# Side-chain recognition between a minibinder and a mycobacterial HPt domain

The target was an HPt domain-containing protein from Mycobacterium.

Target sequence: MTDSPYSEQPAPQDLKKIAADFATARRLFADMAAADQEGVAEGLRRVEESGRGASVLLAACQLGLEFARTCESANLLRDDEGPLTLQVFLDSSALNQLAAQAD

Starting minibinder sequence: SKIIIEALAKFLEKNLEDAKKALEKEEKDFYKIIDKLEEEAKGMGKEIQEELKKIRREFSNYANNMYKIIDLLDIIIDLLKKELEKMS

Computed backbone of the complex, before any changes:
């Protein structure tokens, strides 16, 4: 049993799969930005067929978070009263209000 | 359009819980490692101990923000499903 501080690192092929998940998430974002409806639908289908849907979804969330942090650093996360911190922006009730309105 | 809304709702609905479980596992694995490193650092200099505390704090902030994004996606699933019902 290896309880040493030198735990096994991920295998190189696992790192390649993770990098591919981020590339897939970026392609989906690019297709969405281009309004390429068939590209988005096909990309999501291929991800599902690969069995890596959860991994790609997490990669997409991580990319979204990094973008939001960049926006926070540039003071682009704002409301009528001025700049918002990332945490206040994420805690915003905007999406919760949309859910309540849909009820 | 309906094509994107339907594809996105299906993808999120199928994968969101598994994504949350994967994040929970990543968090547990991280804390096991950082707990061991902090224990081993007790005999070392204060600079190393403070750096490990900073790394723990930064990961905790990352994980909390990721859970908030996942919670928002749960709400988005419900909104997408209601929109699809209007299109039927």
């Amino acid at each position: 049993m290896t309880d040493s501080p030198y735990s096994e690192q991920p295998a190189p092929q696992d790192l390649k799969k993770i990098a591919a998940d981020f590339a897939t998430a970026r392609r989906l974002f690019a297709d969405m930005a281009a309004a390429d409806q068939e590209g988005v639908a096909e990309g999501l289908r291929r991800v599902e067929e690969s069995g890596r849907g959860a991994s790609v979804l997490l990669a997409a969330c991580q990319l979204g978070l990094e973008f939001a942090r960049t926006c926070e650093s540039a003071n682009l996360l704002r409301d009528d009263e001025g700049p918002l911190t990332l945490q206040v922006f994420l805690d915003s009730s905007a999406l919760n209000q949309l859910a309540a309105q849909a009820d | 359009s309906k094509i994107i809304i339907e594809a996105l709702a299906k993808f999120l609905e199928k994968n969101l819980e598994d994504a949350k479980k994967a994040l929970e596992k990543e968090e547990k694995d991280f804390y096991k490692i950082i707990d061991k490193l902090e224990e081993e650092a007790k005999g070392m200099g204060k600079e190393i101990q403070e750096e490990l505390k900073k790394i723990r704090r930064e990961f905790s902030n990352y994980a909390n923000n990721m859970y908030k994004i996942i919670d928002l996606l749960d709400i988005i699933i419900d909104l997408l499903k209601k929109e699809l019902e209007k299109m039927s």

Every structure and every effect on binding described here was computed, not measured.

## The second helix near the target's Cys61 and Gln87

The first mutant changed the binder's Ile69 to Val, at a position that packed against the target's Cys61 and Leu65. Predicted binding was essentially unchanged, and the starting design remained the running best. Valine reached only Cys61, suggesting that a slightly smaller hydrophobic side chain was sufficient.

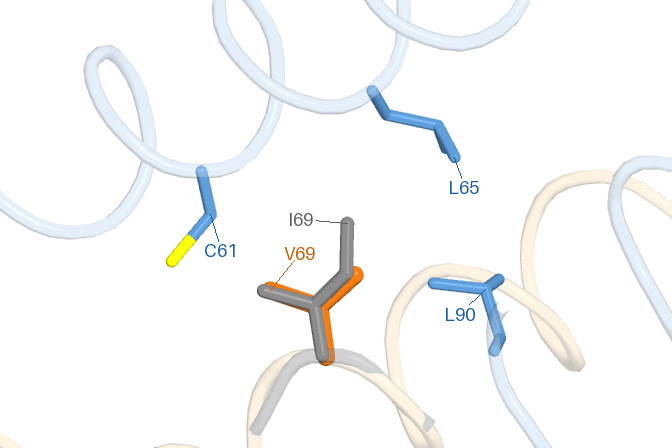
Ile69 to Val beside the target's Cys61, Leu65 and Leu90, with the old side chain gray, the new one orange and target residues blue. Here and below, any dashes link polar atoms that lie close in one sampled model; a bond that most other predictions lack is treated as absent in the text.

The edit Asn61 to Gln lengthened a binder side chain that only grazed the target's Gln87. It left predicted binding about the same and was not kept. Glutamine found no lasting partner, so this contact probably mattered little.

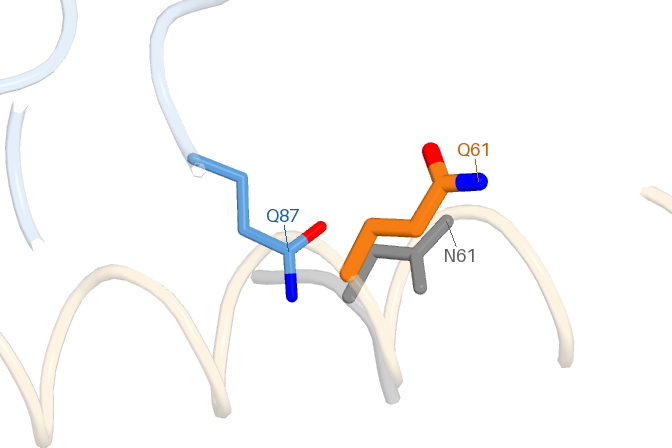
Asn61 to Gln, with the target's Gln87.

## The two helices along the target's Glu48 to Leu65

On the binder's first helix, Asn15 hydrogen-bonded to the target's Glu48 and the backbone of Ala54, and packed against Gly53 and Ala54. Changing Asn15 to Asp reduced predicted binding, and the edit was dropped. Only the Gly53 contact survived, while the binder's Ala7 and Phe11 lost touch with the target's Ala41 and Glu48, respectively. The likely cause was the replacement of a hydrogen-bond donor with a negative charge beside a glutamate.

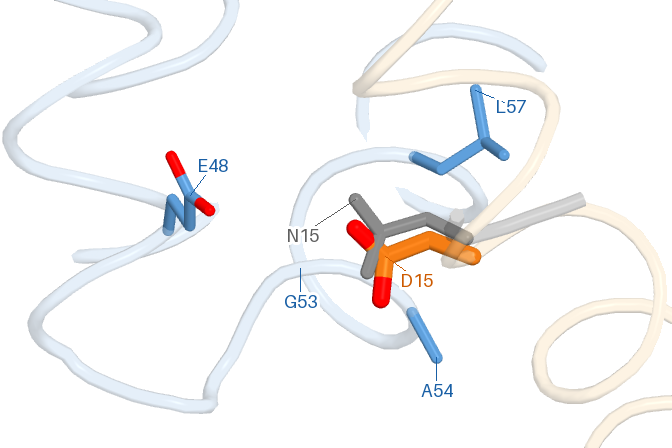
Asn15 to Asp among the target's Glu48, Gly53, Ala54 and Leu57.

The next mutant combined Ile69 to Phe, at the target's Cys61 and Leu65, with Ile70 to Val, which replaced a residue lacking steady target contact. Predicted binding was reduced, and neither edit was kept. Phe69 met the target's Cys61 and Gly64 but not Leu65, and Val70 brushed Cys61. Since valine at 69 had also lost Leu65 without penalty, the ring's bulk or the second edit was a more plausible cause.

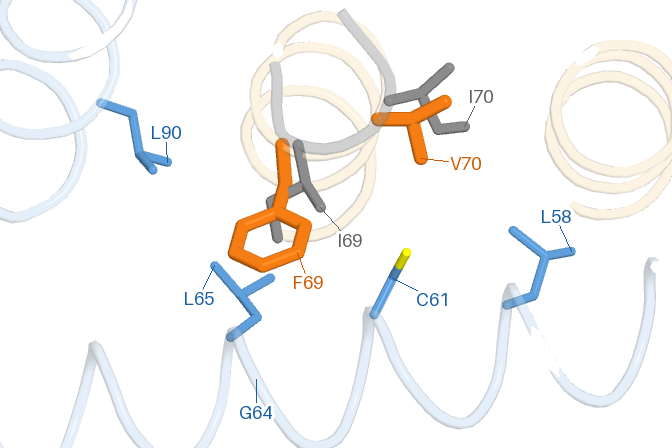
Ile69 to Phe and Ile70 to Val, with the target's Leu58, Cys61, Gly64, Leu65 and Leu90.

Glu17 to Pro was paired with Leu23 to Phe, both on the first helix. Glu17 had no steady target contact, and Leu23 just reached the target's Leu58. Predicted binding improved, making this mutant the running best. Phe23 packed against Leu58, Pro17 stayed clear of the target, and the binder's Ile75 gained contact with the target's Gln97. The larger ring may have covered the leucine better, although proline can reshape a helix and neither edit was tested alone.

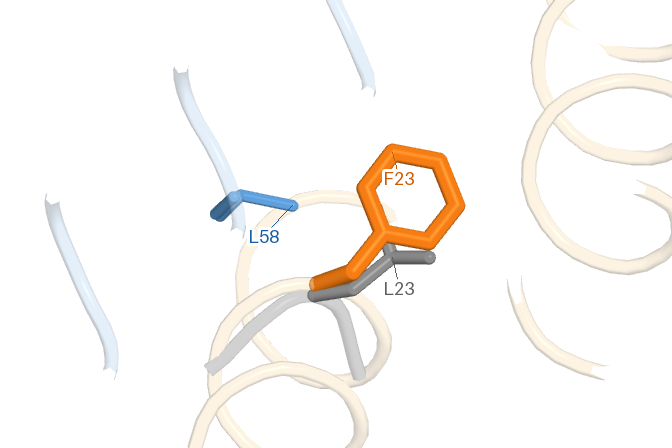
Leu23 to Phe beside the target's Leu58.

Leu16 to Phe and Ala19 to Val enlarged two binder residues resting on the target's Leu57, with Ala19 also touching Ala54. The pair reduced predicted binding and was discarded. Val19 added the target's Leu58, but Phe16 scarcely reached Leu57. The binder's Leu73 gained the target's Leu57 and Cys61, while its Leu72 lost Ser93. Extra bulk may have shifted a fit that was already snug.

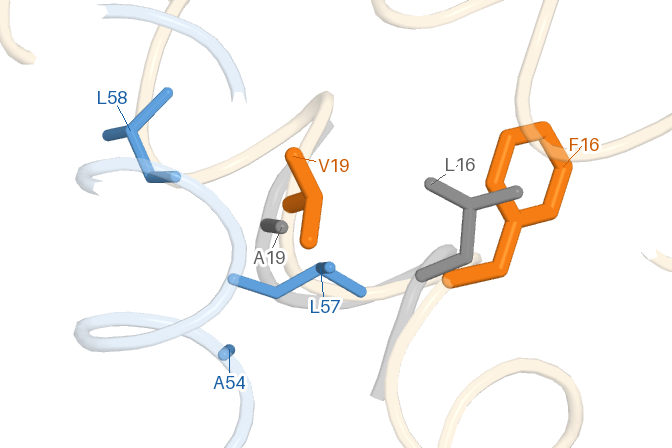
Ala19 to Val and Leu16 to Phe, with the target's Ala54, Leu57 and Leu58.

## The ends and flanks of the interface

Late in the second helix, the binder's Lys82 hydrogen-bonded to the backbone of the target's Gln101. With Lys82 to Gln, predicted binding was about the same, so lysine stayed. Glutamine only skimmed Gln101, suggesting that this peripheral bond contributed little.

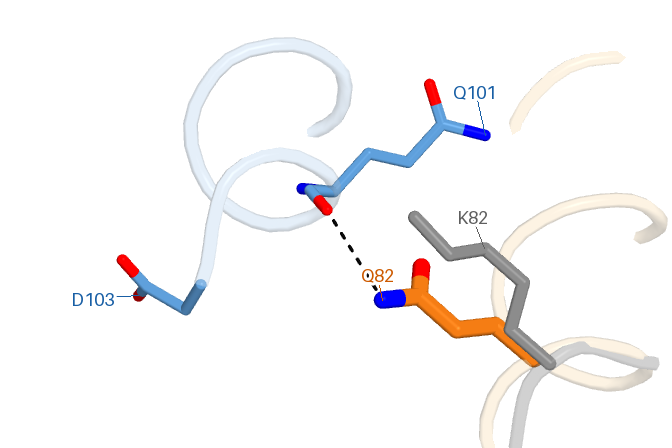
Lys82 to Gln near the target's Gln101 and Asp103.

Early in the first helix, Leu8 to Tyr replaced a residue packed against the target's Leu44. Predicted binding was effectively unchanged, and the edit was set aside. Tyrosine also reached the target's Met32 and Val40, and the binder's Ile4 gained Ala41. There seemed to be room for a ring, but wider contact brought no evident benefit.

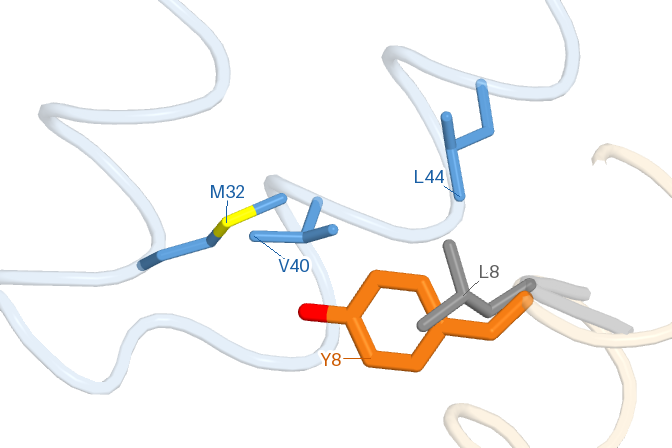
Leu8 to Tyr against the target's Met32, Val40 and Leu44.

Another mutant carried Ile4 to His and Asn65 to Tyr. Ile4 had lain against the target's Gln37 and Val40, and Asn65 against its Leu65, Leu86 and Leu90. Predicted binding held steady, as did the running best. Both replacements kept those partners and Tyr65 added the target's Gln87, but the binder's Ile69 lost Leu90. Either both sites were tolerant or small effects cancelled.

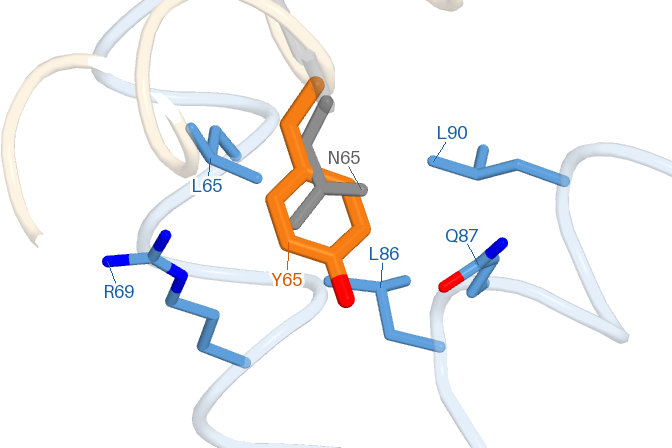
Asn65 to Tyr, with the target's Leu65, Arg69, Leu86, Gln87 and Leu90.

## The surface around the target's Ala54, Leu58 and Leu65

Asp18 to Glu and Ala19 to Lys altered neighbors on the first helix. Asp18 lightly touched the target's Ala54, while Ala19 sat against Ala54 and Leu57. Predicted binding was greatly reduced, and both edits were dropped. No reliable bound arrangement emerged. A long, charged lysine probably suited this close hydrophobic contact poorly, consistent with the valine mutant, though position 19 was never changed alone.

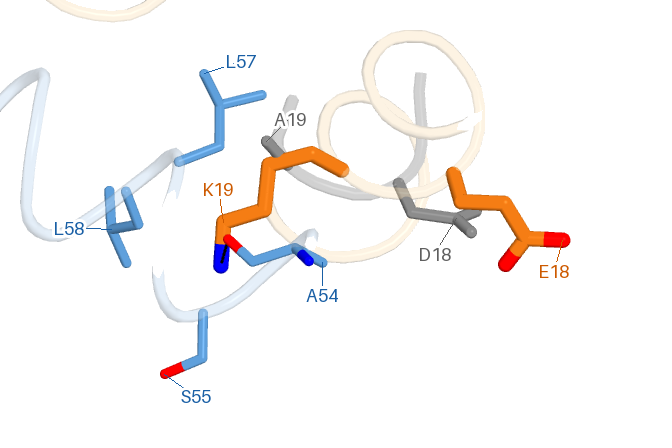
Ala19 to Lys and Asp18 to Glu, with the target's Ala54, Ser55, Leu57 and Leu58.

Further along, the binder's Glu26 made glancing contact with the target's Leu58 and Gln62. Glu26 to Phe left predicted binding largely unchanged and was not retained. The ring made no steady contact, perhaps because it lay too far out to use the leucine's surface.

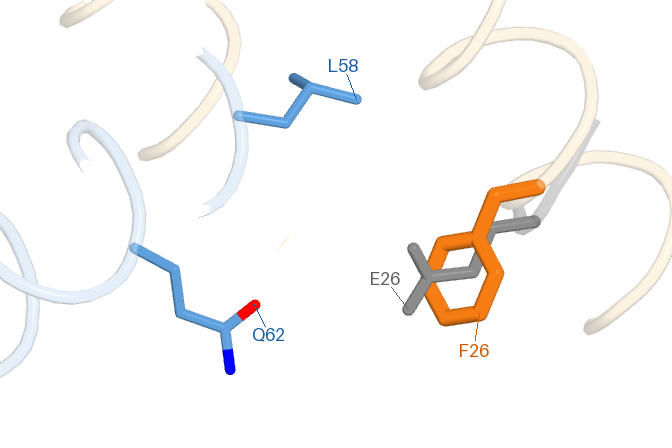
Glu26 to Phe near the target's Leu58 and Gln62.

Asn15 to Asp returned alongside Ile69 to Asp. Asn15 had bonded to the target's Glu48 and Ala54 backbone, and Ile69 now packed against its Cys61, Leu65 and Leu90. Predicted binding was sharply reduced, so the running best stood. The mutant could not be placed confidently on the target. Asp15 alone had cost less in the starting design, suggesting an added penalty for burying a carboxylate among hydrophobic residues.

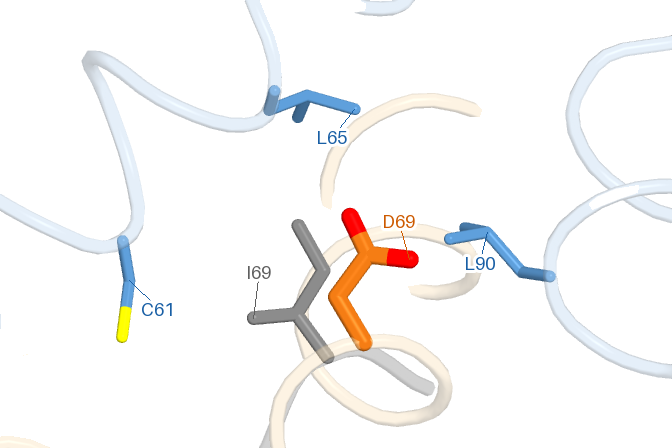
Ile69 to Asp, with the mutant overlaid on the earlier design's pose, beside the target's Cys61, Leu65 and Leu90.

Ile4 to Tyr came with Ala22 to Glu. Ile4 had packed against the target's Gln37 and Val40, whereas Ala22 hardly reached its Leu58. This mutant improved predicted binding and became the running best. Tyr4 kept the same partners, while Glu22 hydrogen-bonded to the target's Ser55 and packed against Leu58. Glutamate's length plausibly let it both cover the leucine and reach the hydroxyl, but its contribution was not separated from tyrosine's.

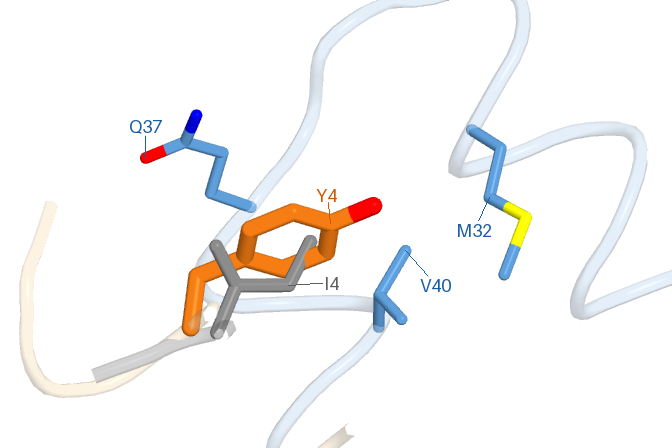
Ile4 to Tyr, with the target's Met32, Gln37 and Val40.

## The target's Leu44 to Leu57 patch and the opposite flank

Phe11 to His was combined with Lys68 to Tyr. Phe11 had nestled among the target's Leu44, Val47, Glu48, Gly53 and Leu57; Lys68 had touched its Gln87 and Leu90 and formed a salt bridge with Asp91. Predicted binding was greatly reduced, and neither edit was kept. His11 retained only Leu44, and Tyr68 lay against Leu90 and Asp91 without the charge pairing. The binder's Ala7 and Leu8 lost contacts, and its Asn15 lost the bond to Glu48. A smaller, more polar ring probably anchored the first helix poorly, although the missing salt bridge may also have mattered.

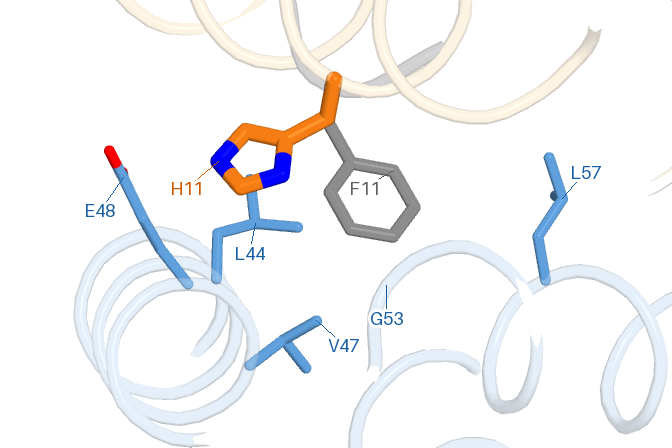
Phe11 to His among the target's Leu44, Val47, Glu48, Gly53 and Leu57.

The binder's Tyr62 hydrogen-bonded to the target's Gln62 and packed against its Leu65. After Tyr62 to Lys, predicted binding was practically unchanged, and tyrosine was retained. Lysine lost the bond but kept Leu65, with minor contact shifts elsewhere. Its carbon chain may have supplied enough of the ring's packing.

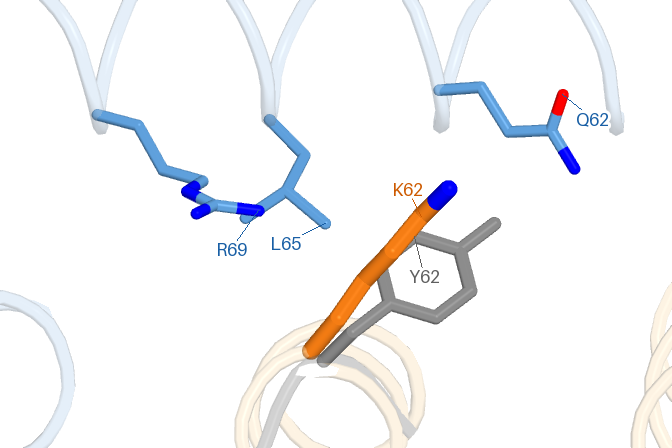
Tyr62 to Lys, with the target's Gln62, Leu65 and Arg69.

Phe11 to Trp and Leu12 to Asp changed the ring seated between the target's Leu44 and Leu57, and its neighbor, which also touched Leu57. A large reduction in predicted binding ruled out the pair. No dependable model of the complex resulted. Tryptophan may have been too large, or aspartate too polar for the leucine surface.

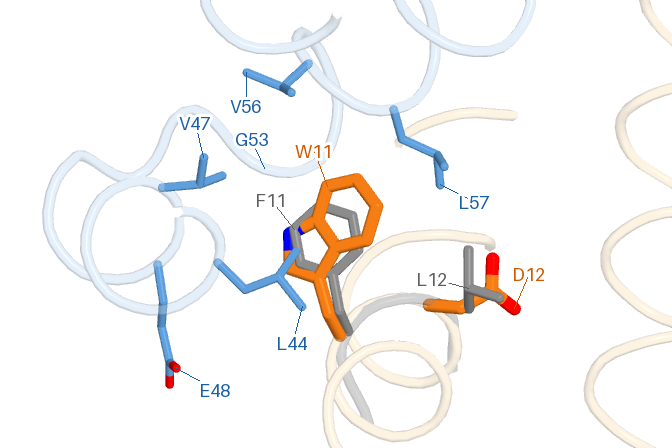
Phe11 to Trp and Leu12 to Asp, with the target's Leu44, Val47, Glu48, Gly53, Val56 and Leu57.

Leu12 to Tyr and Asn15 to Tyr replaced, respectively, a contact with the target's Leu57 and the residue bonding to its Glu48 and Ala54 backbone. Predicted binding was strongly reduced, and the mutant was discarded. Tyr12 still met Leu57 and Tyr15 still bonded to Glu48, but the backbone bond disappeared, and the binder's Ala7, Leu8 and Phe11 each lost a contact. The two rings may have wedged the helix away from the target.

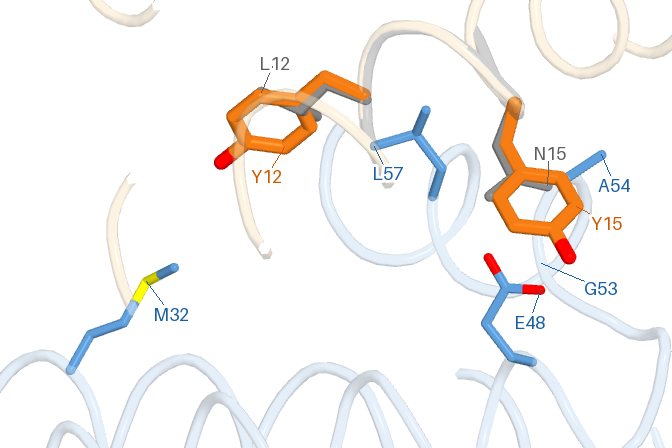
Asn15 to Tyr and Leu12 to Tyr, with the target's Met32, Glu48, Gly53, Ala54 and Leu57.

## The target's Gln97 and Gln101

Leu79 to Asn replaced a second-helix residue that packed against the target's Gln97 and Gln101. Predicted binding improved, and this mutant became the running best. Asn79 hydrogen-bonded to both glutamines and to the backbone of Gln97, while the binder's Leu72 and Ile76 gained contact with Gln97. An amide, able to donate and accept hydrogen bonds, probably complemented this polar patch better than leucine.

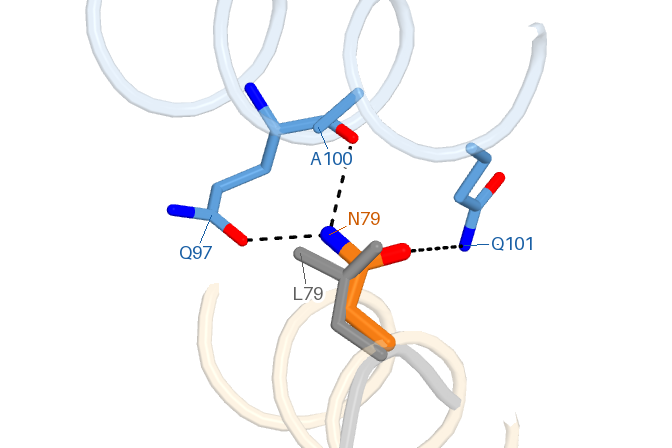
Leu79 to Asn beside the target's Gln97, Ala100 and Gln101.

## What the target favored

The best design overall carried Ile4 to Tyr, Glu17 to Pro, Ala22 to Glu, Leu23 to Phe and Leu79 to Asn. Its interface was modelled with confidence, and its predicted binding was greatly improved over the start.

Final minibinder sequence: SKIYIEALAKFLEKNLPDAKKEFEKEEKDFYKIIDKLEEEAKGMGKEIQEELKKIRREFSNYANNMYKIIDLLDIIIDNLKKELEKMS

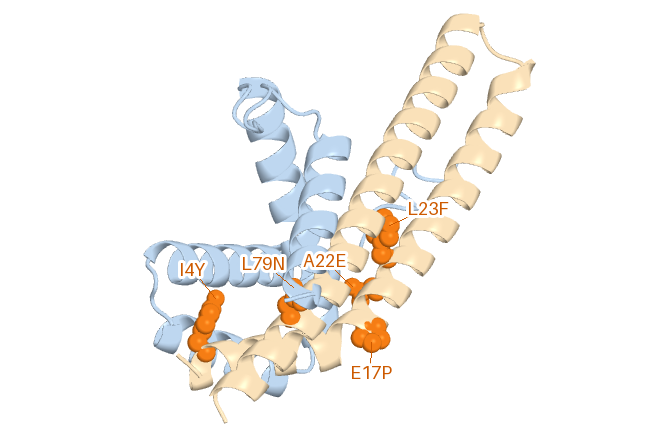
The whole final complex, with the target pale blue, the binder pale orange and side chains that differ from the start as orange spheres.

On the binder's first helix, the predictions favored Phe11 in the target's Leu44 to Leu57 patch, the compact amide of Asn15 beside Glu48 and Ala54, and Leu12, Leu16 and a small Ala19 over Leu57. Glu22 and Phe23 extended the interface across the target's Ser55 and Leu58, though each arrived with another edit. On the second helix, they favored isoleucine or valine at 69 against the target's Cys61, and an amide at 79 facing Gln97 and Gln101. Lys68, paired with the target's Asp91, seemed worth preserving.

The predictions argued against a negative charge near the target's Glu48 and, mostly from paired edits, against charge or extra bulk at binder positions 12, 19 and 69, larger residues at 15 and 16, and other rings at 11. Positions 4, 8, 26, 61, 62, 65 and 82 appeared more forgiving. Matching each patch in size and polarity counted for more than simply touching more of the target.